# Minibinder edits against a bacterial winged helix-turn-helix protein

The target is a bacterial winged helix-turn-helix domain-containing protein.

Target sequence: PRPSEDEKEIIRIGQLEVNQLEHKVSVGGSEVVLTLKEYELLRKFLQHPGIVFSRDKLLNDIWGYEFSGETRTVDVHIRTLRQKLGEAGELIETIRGVGYRMAAVK

Starting minibinder: MSEEEERRELEDSLFAARVLFDDFIEDYIKYGGSDTRAIRRAARLLAEAEAALRRGPSPGAARALIRRLEEATRILAREVARLRRRRRR

The predicted pose of the binder on its target:
Amino acid sequence: PRPSEDEKEIIRIGQLEVNQLEHKVSVGGSEVVLTLKEYELLRKFLQHPGIVFSRDKLLNDIWGYEFSGETRTVDVHIRTLRQKLGEAGELIETIRGVGYRMAAVK
Amino acid sequence: MSEEEERRELEDSLFAARVLFDDFIEDYIKYGGSDTRAIRRAARLLAEAEAALRRGPSPGAARALIRRLEEATRILAREVARLRRRRRR
Repeated sequence: PRPSEDEKEIIRIGQLEVNQLEHKVSVGGSEVVLTLKEYELLRKFLQHPGIVFSRDKLLNDIWGYEFSGETRTVDVHIRTLRQKLGEAGELIETIRGVGYRMAAVK
Repeated sequence: MSEEEERRELEDSLFAARVLFDDFIEDYIKYGGSDTRAIRRAARLLAEAEAALRRGPSPGAARALIRRLEEATRILAREVARLRRRRRR
């Protein structure tokens, strides 16, 4: 028996498709390979459309509260994630001075 | 581009490469990678770039190091993708 379909195994926004059971990301039908950290970052955005997350919040949530690295770590991942997502990367918005968010679906 | 701007660009590129290298190492271990040749090559390139940064590389040398770092990360990404596809099958 499968979990309820309300859990959204597949998330689609524009050309972006994410299969959460397989950890598979596709843009325009072509698979995009993300690192585990890139995937976790994308998933967090998709679970909270429109919510702005600070760099510190993202670092703590994805890397853990005891991670000693710089918040620039988040910026690096946003950059590579945007590059890998192509035009779909525009869904990830920079809110200057605050952080990052996924554009809300209309 | 000034020497100062190129040095900063190399510093930023090294930081990004190290961040991505750490990601790939974690993924590679988790997906059961056993052939470490690509990882060792990438680690060597990082170390060479770090040493060159400390010495103060010429503008042309900085550009070459950045390109080699980018190549190394692409090789690692392809290796992880291969391992993930095998796991899903």

All structures and binding outcomes here are computed predictions, not laboratory measurements.

## Trial 1: D23E, K30R, A81D

In the binder's first helix, D23 hydrogen-bonds to target T35 and H77 and lies against target K37, while K30 touches target L36. Binder A81, in the third helix, meets target V33.

Predicted binding is sharply reduced from the starting design, which remains the current lead. The variant cannot be placed reliably on the target. A longer acid at 23 may overshoot its partners, or a charge at 81 may sit badly against valine, but the edits are not separated.

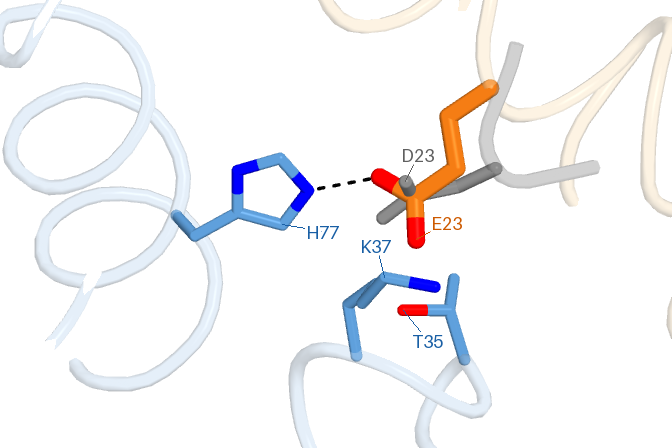
D23E near target T35, K37 and H77, with the old side chain gray, the new one orange and target residues blue. Only one of the repeated predictions is pictured each time, with dashes for its possible hydrogen bonds; only those that persist from model to model count as bonds in the text.

## Trial 2: A16W, F24H, D27F

All three positions lie along the binder's first helix. A16 touches target V76, F24 touches target T35, and D27 contacts target T35 and L36, hydrogen-bonding to the L36 backbone.

The variant ranks far lower than the current lead, and no dependable complex emerges. Large rings at 16 and 27 may crowd the interface, and phenylalanine cannot supply a side-chain hydrogen bond.

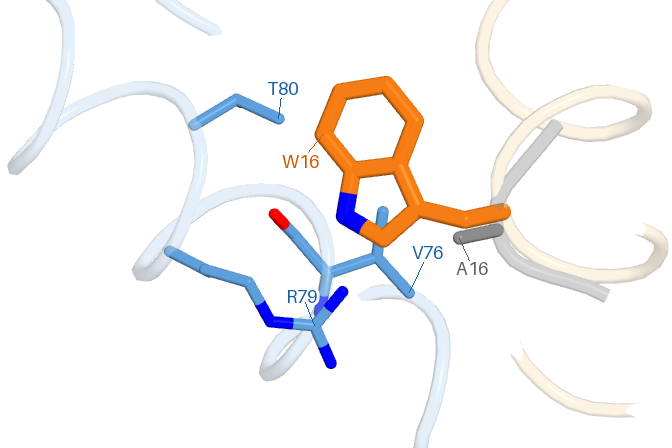
A16W near target V76, R79 and T80, with the variant overlaid on the earlier design's pose.

## Trial 3: F15D, V19Q, K30F

Binder F15 rests against target E70, R72 and V76. One turn along, V19 meets target T73 and V76, and farther on K30 touches target L36.

Predicted binding is greatly reduced, and the binder's position becomes uncertain. Two polar replacements plausibly strip away the nonpolar cover over target V76, while the new acid may also repel target E70.

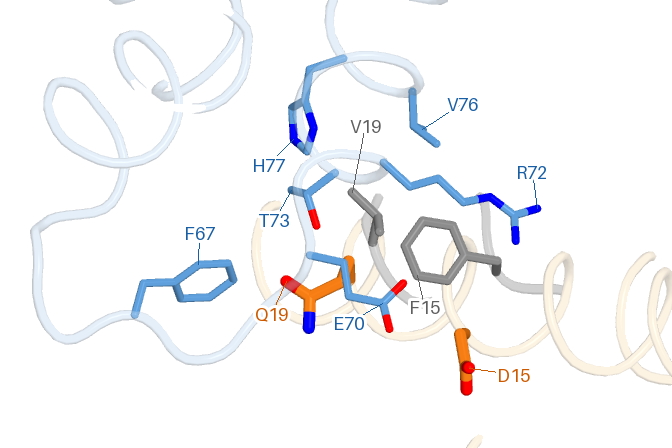
V19Q and F15D near target F67, E70, R72, T73, V76 and H77.

## Trial 4: F15K, L20H, D23Y, E26Y

Binder F15 and L20 share target V76, with L20 also reaching target T80. Binder D23 hydrogen-bonds to target T35 and H77, and E26 forms a salt bridge with target K37.

This combination ranks far below the current lead and yields no trustworthy binding arrangement. It replaces two hydrophobic residues and both acids near target K37, so several losses may contribute.

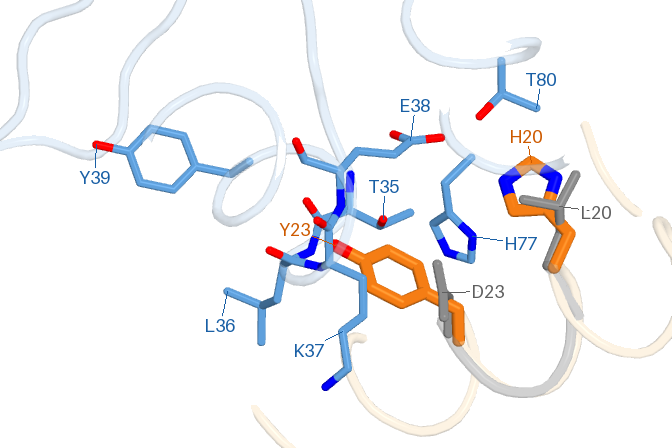
D23Y and L20H overlaid on the earlier design's pose, near target T35, L36, K37, E38, Y39, H77 and T80.

## Trial 5: D12N, F15K, K30I, R88I

Binder D12 and R88 make salt bridges at opposite ends of the interface, with target R72 and E31 respectively. Binder F15 also leans on target R72, and K30 on target L36.

A large reduction in predicted binding follows, with the docking unresolved. Neither salt bridge can survive these edits, and lysine at 15 may bring positive charge near target R72 just as that arginine loses its partner.

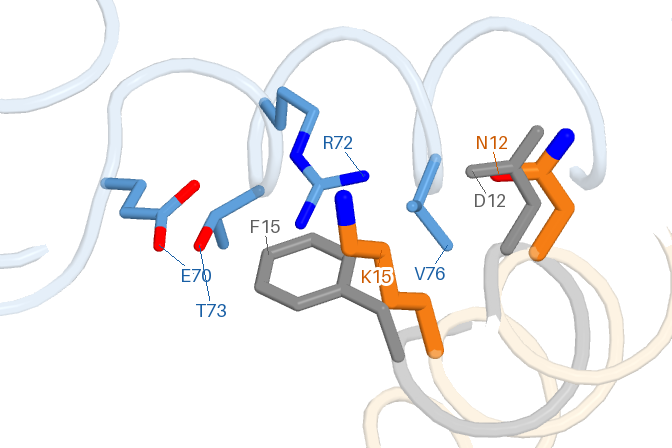
F15K and D12N near target E70, R72, T73 and V76, superimposed on the earlier design's pose.

## Trial 6: F15H, L45V, R84Y, R89Q

Binder F15 covers target E70, R72 and V76, while R84 hydrogen-bonds to the backbone of target H23 and L34. Binder L45, in the second helix, and the terminal R89 make no lasting contact.

The design ranks much lower, without a credible placement. The smaller, more polar histidine may be a poor substitute for phenylalanine, though the other edits could share responsibility.

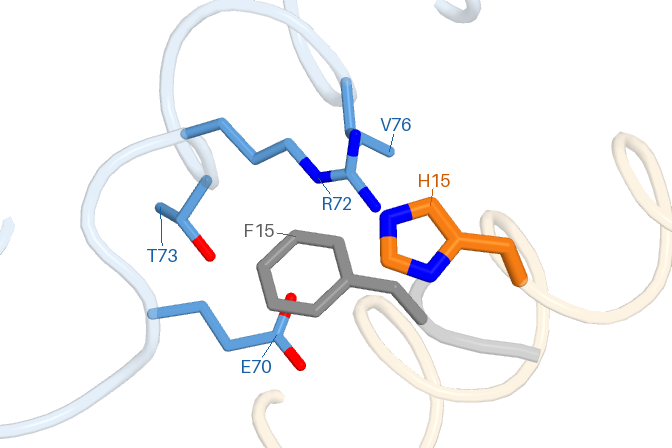
F15H near target E70, R72, T73 and V76.

## Trial 7: D27T

Binder D27 lies against target T35 and L36, where a loop enters a helix, and hydrogen-bonds to the L36 backbone.

Predicted binding is greatly improved, and this variant becomes the current lead. T27 keeps the backbone bond and the T35 contact. Binder F15 now also reaches target T73, and V19 and L20 both reach target H77, although binder R84 loses its bond to the target L34 backbone. Threonine probably supplies the hydrogen bond without the cost of partly burying a charge, letting the helix settle more closely.

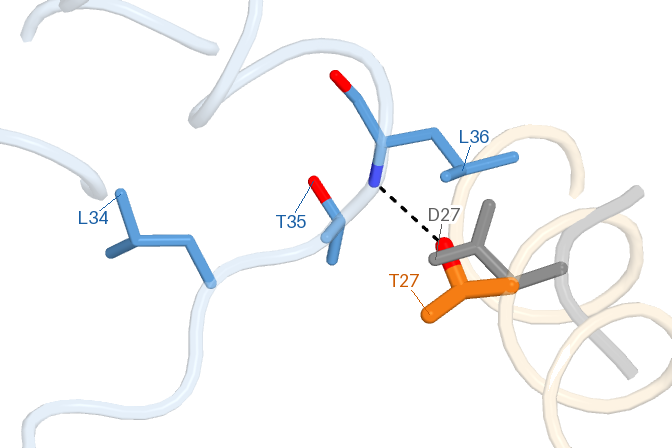
D27T beside target L34, T35 and L36.

## Trial 8: F15M, A16I, K30L, R88V

Binder F15 now spans target E70, R72, T73 and V76. A16 touches target V76, K30 touches target L36, and R88 pairs with target E31 while lying near the like-charged target K24.

The variant ranks lower than the current lead. M15 retains only target R72 and V76, and I16 still meets V76. L30 and V88 merely graze target L36 and E31. Reduced coverage and the missing salt bridge may explain the decline, suggesting that hydrophobicity alone is not enough.

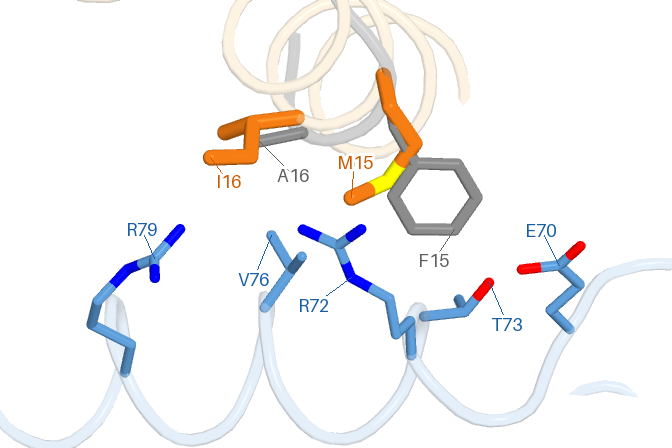
F15M and A16I near target E70, R72, T73, V76 and R79.

## Trial 9: T27H

Binder T27 sits against target T35 and hydrogen-bonds to the backbone of target L36.

With this one edit, predicted binding is severely reduced and no reliable complex forms in the model. Histidine can hydrogen-bond, but its ring is probably too bulky to do so this close to the target backbone.

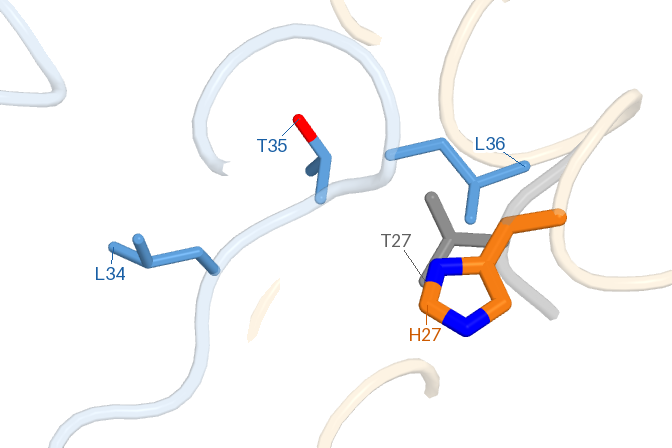
T27H beside target L34, T35 and L36.

## Trial 10: D12E, F15E, A16D, D23H

Binder D12 pairs with target R72, and F15 and A16 lie over target V76. Binder D23 hydrogen-bonds to target T35, H77 and, in the current lead, the K37 backbone.

The result ranks far lower, with the binder's orientation in doubt. Acids at 15 and 16 probably suit the valine surface poorly, and histidine at 23 may disrupt the polar network.

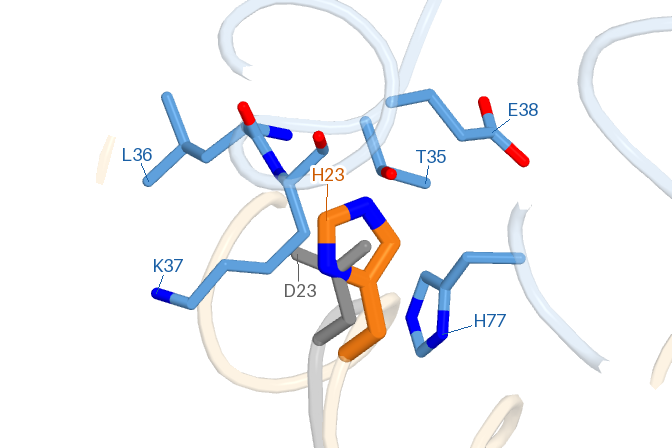
D23H overlaid on the earlier design's pose, near target T35, L36, K37, E38 and H77.

## Trial 11: L20N

Binder L20 nestles against V76, H77 and T80 on one face of a target helix.

Predicted binding is reduced. N20 only brushes target V76 and T80, and binder A81 and R84 both lose contact with target V33. The smaller, polar side chain seems to fill this spot poorly, with effects reaching the binder's third helix.

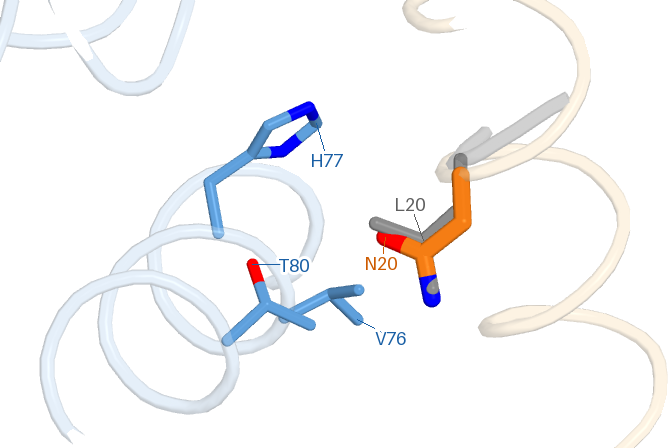
L20N near target V76, H77 and T80.

## Trial 12: D23F

Binder D23 links target T35, H77 and the K37 backbone through hydrogen bonds.

Changing it alone makes the design rank far lower, and the model finds no convincing fit. Phenylalanine cannot make those bonds and probably forces a large ring among polar groups left without a partner.

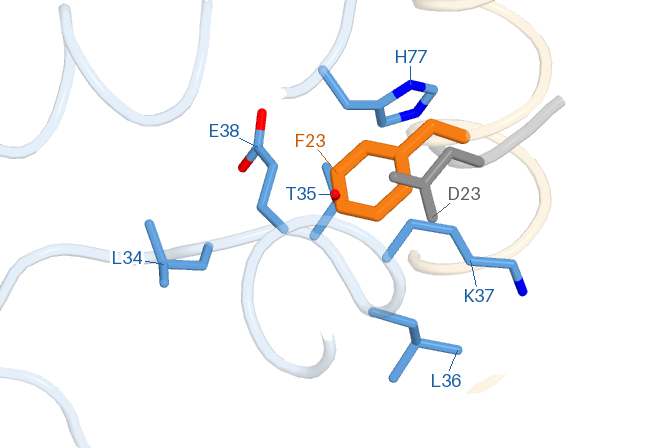
D23F superimposed on the earlier design's pose, near target L34, T35, L36, K37, E38 and H77.

## Trial 13: D23L

Leucine, closer in shape to aspartate, replaces binder D23 and its carboxylate beside target T35, K37 and H77.

Predicted binding is again heavily reduced, and the placement is unreliable. Since a similar branched shape does not suffice, this site probably needs the carboxylate's chemistry as well as a suitable size.

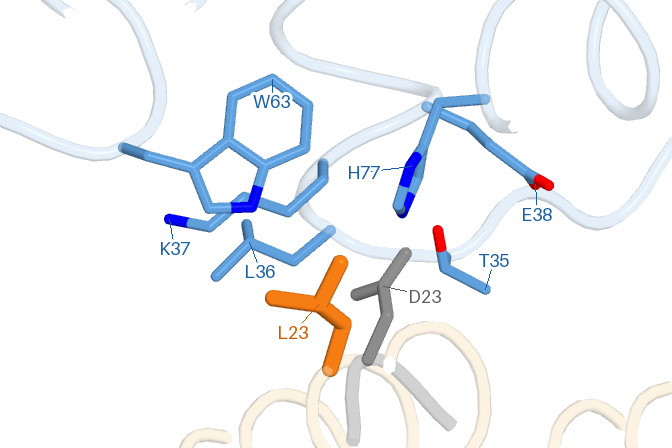
D23L near target T35, L36, K37, E38, W63 and H77.

## Trial 14: T27D, A61E, R84Y

Binder T27 touches target T35 and bonds to the target L36 backbone, while A61, in the third helix, has no regular target partner. Binder R84 now bonds to the target E22 backbone, forms a salt bridge with target E31 and touches target V33.

The variant ranks well below the current lead, a large drop. D27 keeps the backbone bond, E61 stays off the target, and Y84 bonds to the target H23 backbone. Binder V19 and L20 lose target H77, and D23 loses the target K37 backbone. This undoes much of what came with D27T, making the restored aspartate the likeliest cause.

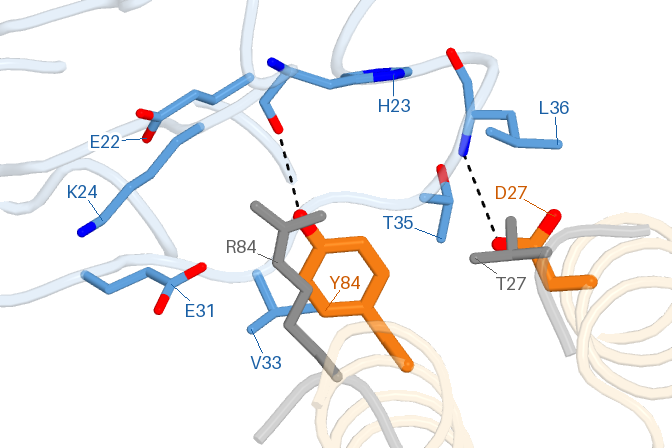
R84Y and T27D near target E22, H23, K24, E31, V33, T35 and L36.

## Trial 15: F15L, D23A, A81D, R84Q

Binder F15 covers the patch around target V76, and D23 bonds to target T35, K37 and H77. Binder A81 and R84 both meet target V33, with R84 also engaging target E22 and E31.

Predicted binding is reduced by a wide margin, leaving no well-defined complex. Losing the carboxylate at 23 could be enough, given the single edits there, but the other changes may add to it.

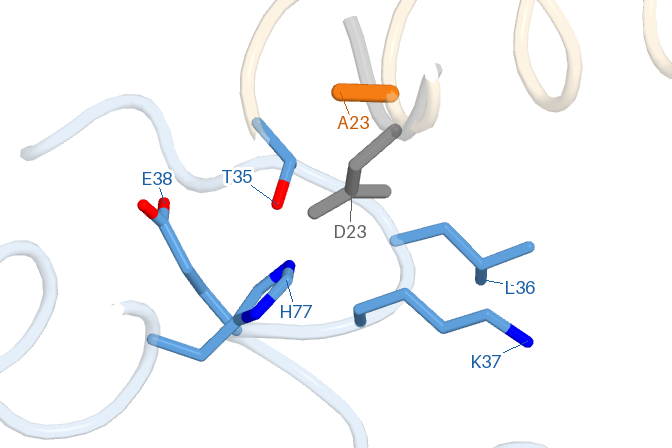
D23A near target T35, L36, K37, E38 and H77.

## Trial 16: R7V, F24Y, R84Y

Binder R7 and F24, both in the first helix, have no persistent target contact in the current lead. Binder R84 engages the target E22 backbone, E31 and V33.

This variant ranks higher and becomes the current lead, carrying all three edits. V7 stays clear of the target. Y24 touches target T35 and hydrogen-bonds to target K84. Binder Y84 lies against target E31 and V33 and hydrogen-bonds to E31 and the target H23 backbone. Both tyrosines plausibly help by combining a ring with a hydroxyl, though neither is tested alone.

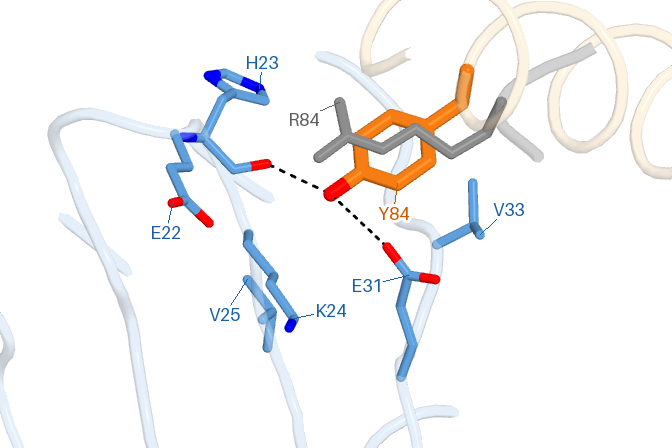
R84Y near target E22, H23, K24, V25, E31 and V33.

## Trial 17: K30Y

Binder K30, toward the end of the first helix, rests on target L36.

Predicted binding is essentially unchanged, so the current lead keeps its lysine. Y30 touches the same leucine, while binder R88 loses its salt bridge with target E31. A ring and the lysine's hydrocarbon stem appear to serve about equally here.

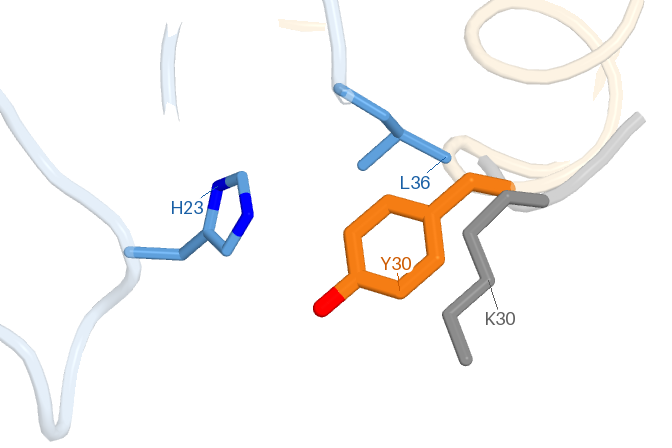
K30Y near target H23 and L36.

## Trial 18: V19T, L20F, Y24K, V80I

Binder V19 and L20 together cover target T73, V76, H77 and T80. Y24 touches target T35 and bonds to target K84, while binder V80 only skims target V33.

The design ranks far lower, and its docking cannot be trusted. Added polarity at 19, added bulk at 20 and a lysine facing target K84 are all possible causes.

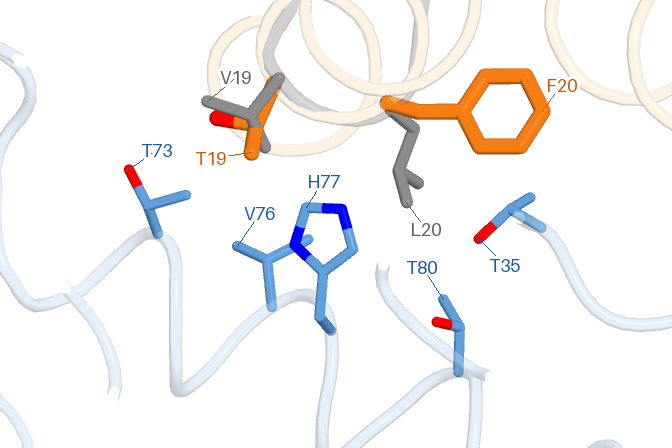
V19T and L20F overlaid on the earlier design's pose, near target T35, T73, V76, H77 and T80.

## Trial 19: D22P, I25V, K30Y, R41A

Binder K30 touches target L36. D22 and I25 in the binder's first helix, and R41 in its second, make no sustained target contact.

Predicted binding is improved, and all four edits pass into the current lead. Y30 still touches target L36, and the other three remain off the target. Binder R87 gains hydrogen bonds to the backbone of target E22 and H23.

The edited residues' own contacts do not explain the gain, and K30Y alone makes little difference. A subtle change in binder shape is possible, but proline usually strains a helix, so D22P offers no general rule.

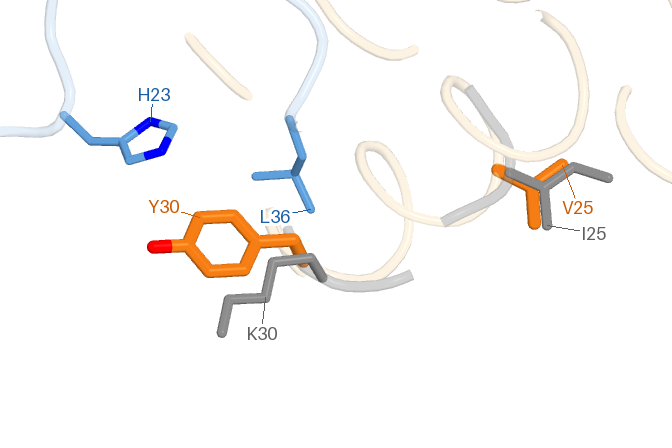
K30Y and I25V, shown with target H23 and L36.

## The final design

The best design overall comes from trial 19. It ranks far higher than the start, has a confidently predicted interface, and carries R7V, D22P, F24Y, I25V, D27T, K30Y, R41A and R84Y.

Final minibinder: MSEEEEVRELEDSLFAARVLFPDYVETYIYYGGSDTRAIRAAARLLAEAEAALRRGPSPGAARALIRRLEEATRILAREVARLYRRRRR

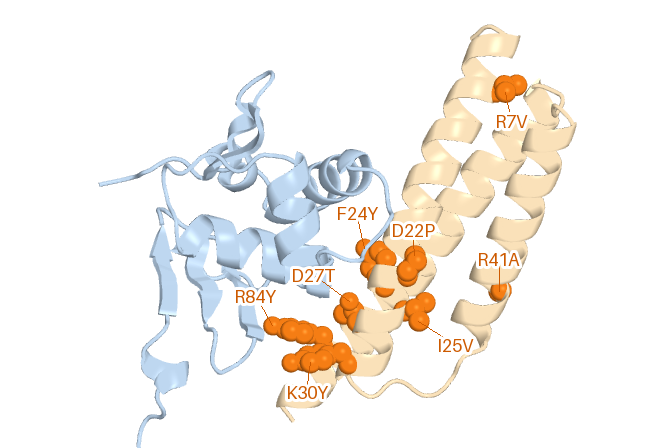
The whole final complex, with the target pale blue, the binder pale orange and side chains that differ from the start as orange spheres.

## What this target wants from a binder

The predictions favor a helix with nonpolar residues over target T73, V76, H77 and T80, supplied here by binder F15, A16, V19 and L20. Leucine at 20 outperforms asparagine in a direct comparison. Every variant replacing F15 ranks lower, although each also carries other edits.

Beside that patch, the predictions favor compact hydrogen-bonding side chains. Binder D23 ties together target T35, H77 and the K37 backbone, and no replacement tried preserves a reliable complex. At binder 27, small, neutral threonine suits the target L36 backbone far better than aspartate or histidine.

At the edges, binder D12 and E26 pair with target R72 and K37, though neither is tested alone. Tyrosines at binder 24 and 84 are favored as part of a combined edit, the first reaching target T35 and K84 and the second target E31 and V33. Binder A81 and R87 add contacts with target V33 and the E22–H23 backbone. Position 30 accepts lysine or tyrosine against target L36.

The predictions argue against polar or charged groups over target V76, nonpolar replacements for binder D23, and bulk or negative charge at binder 27.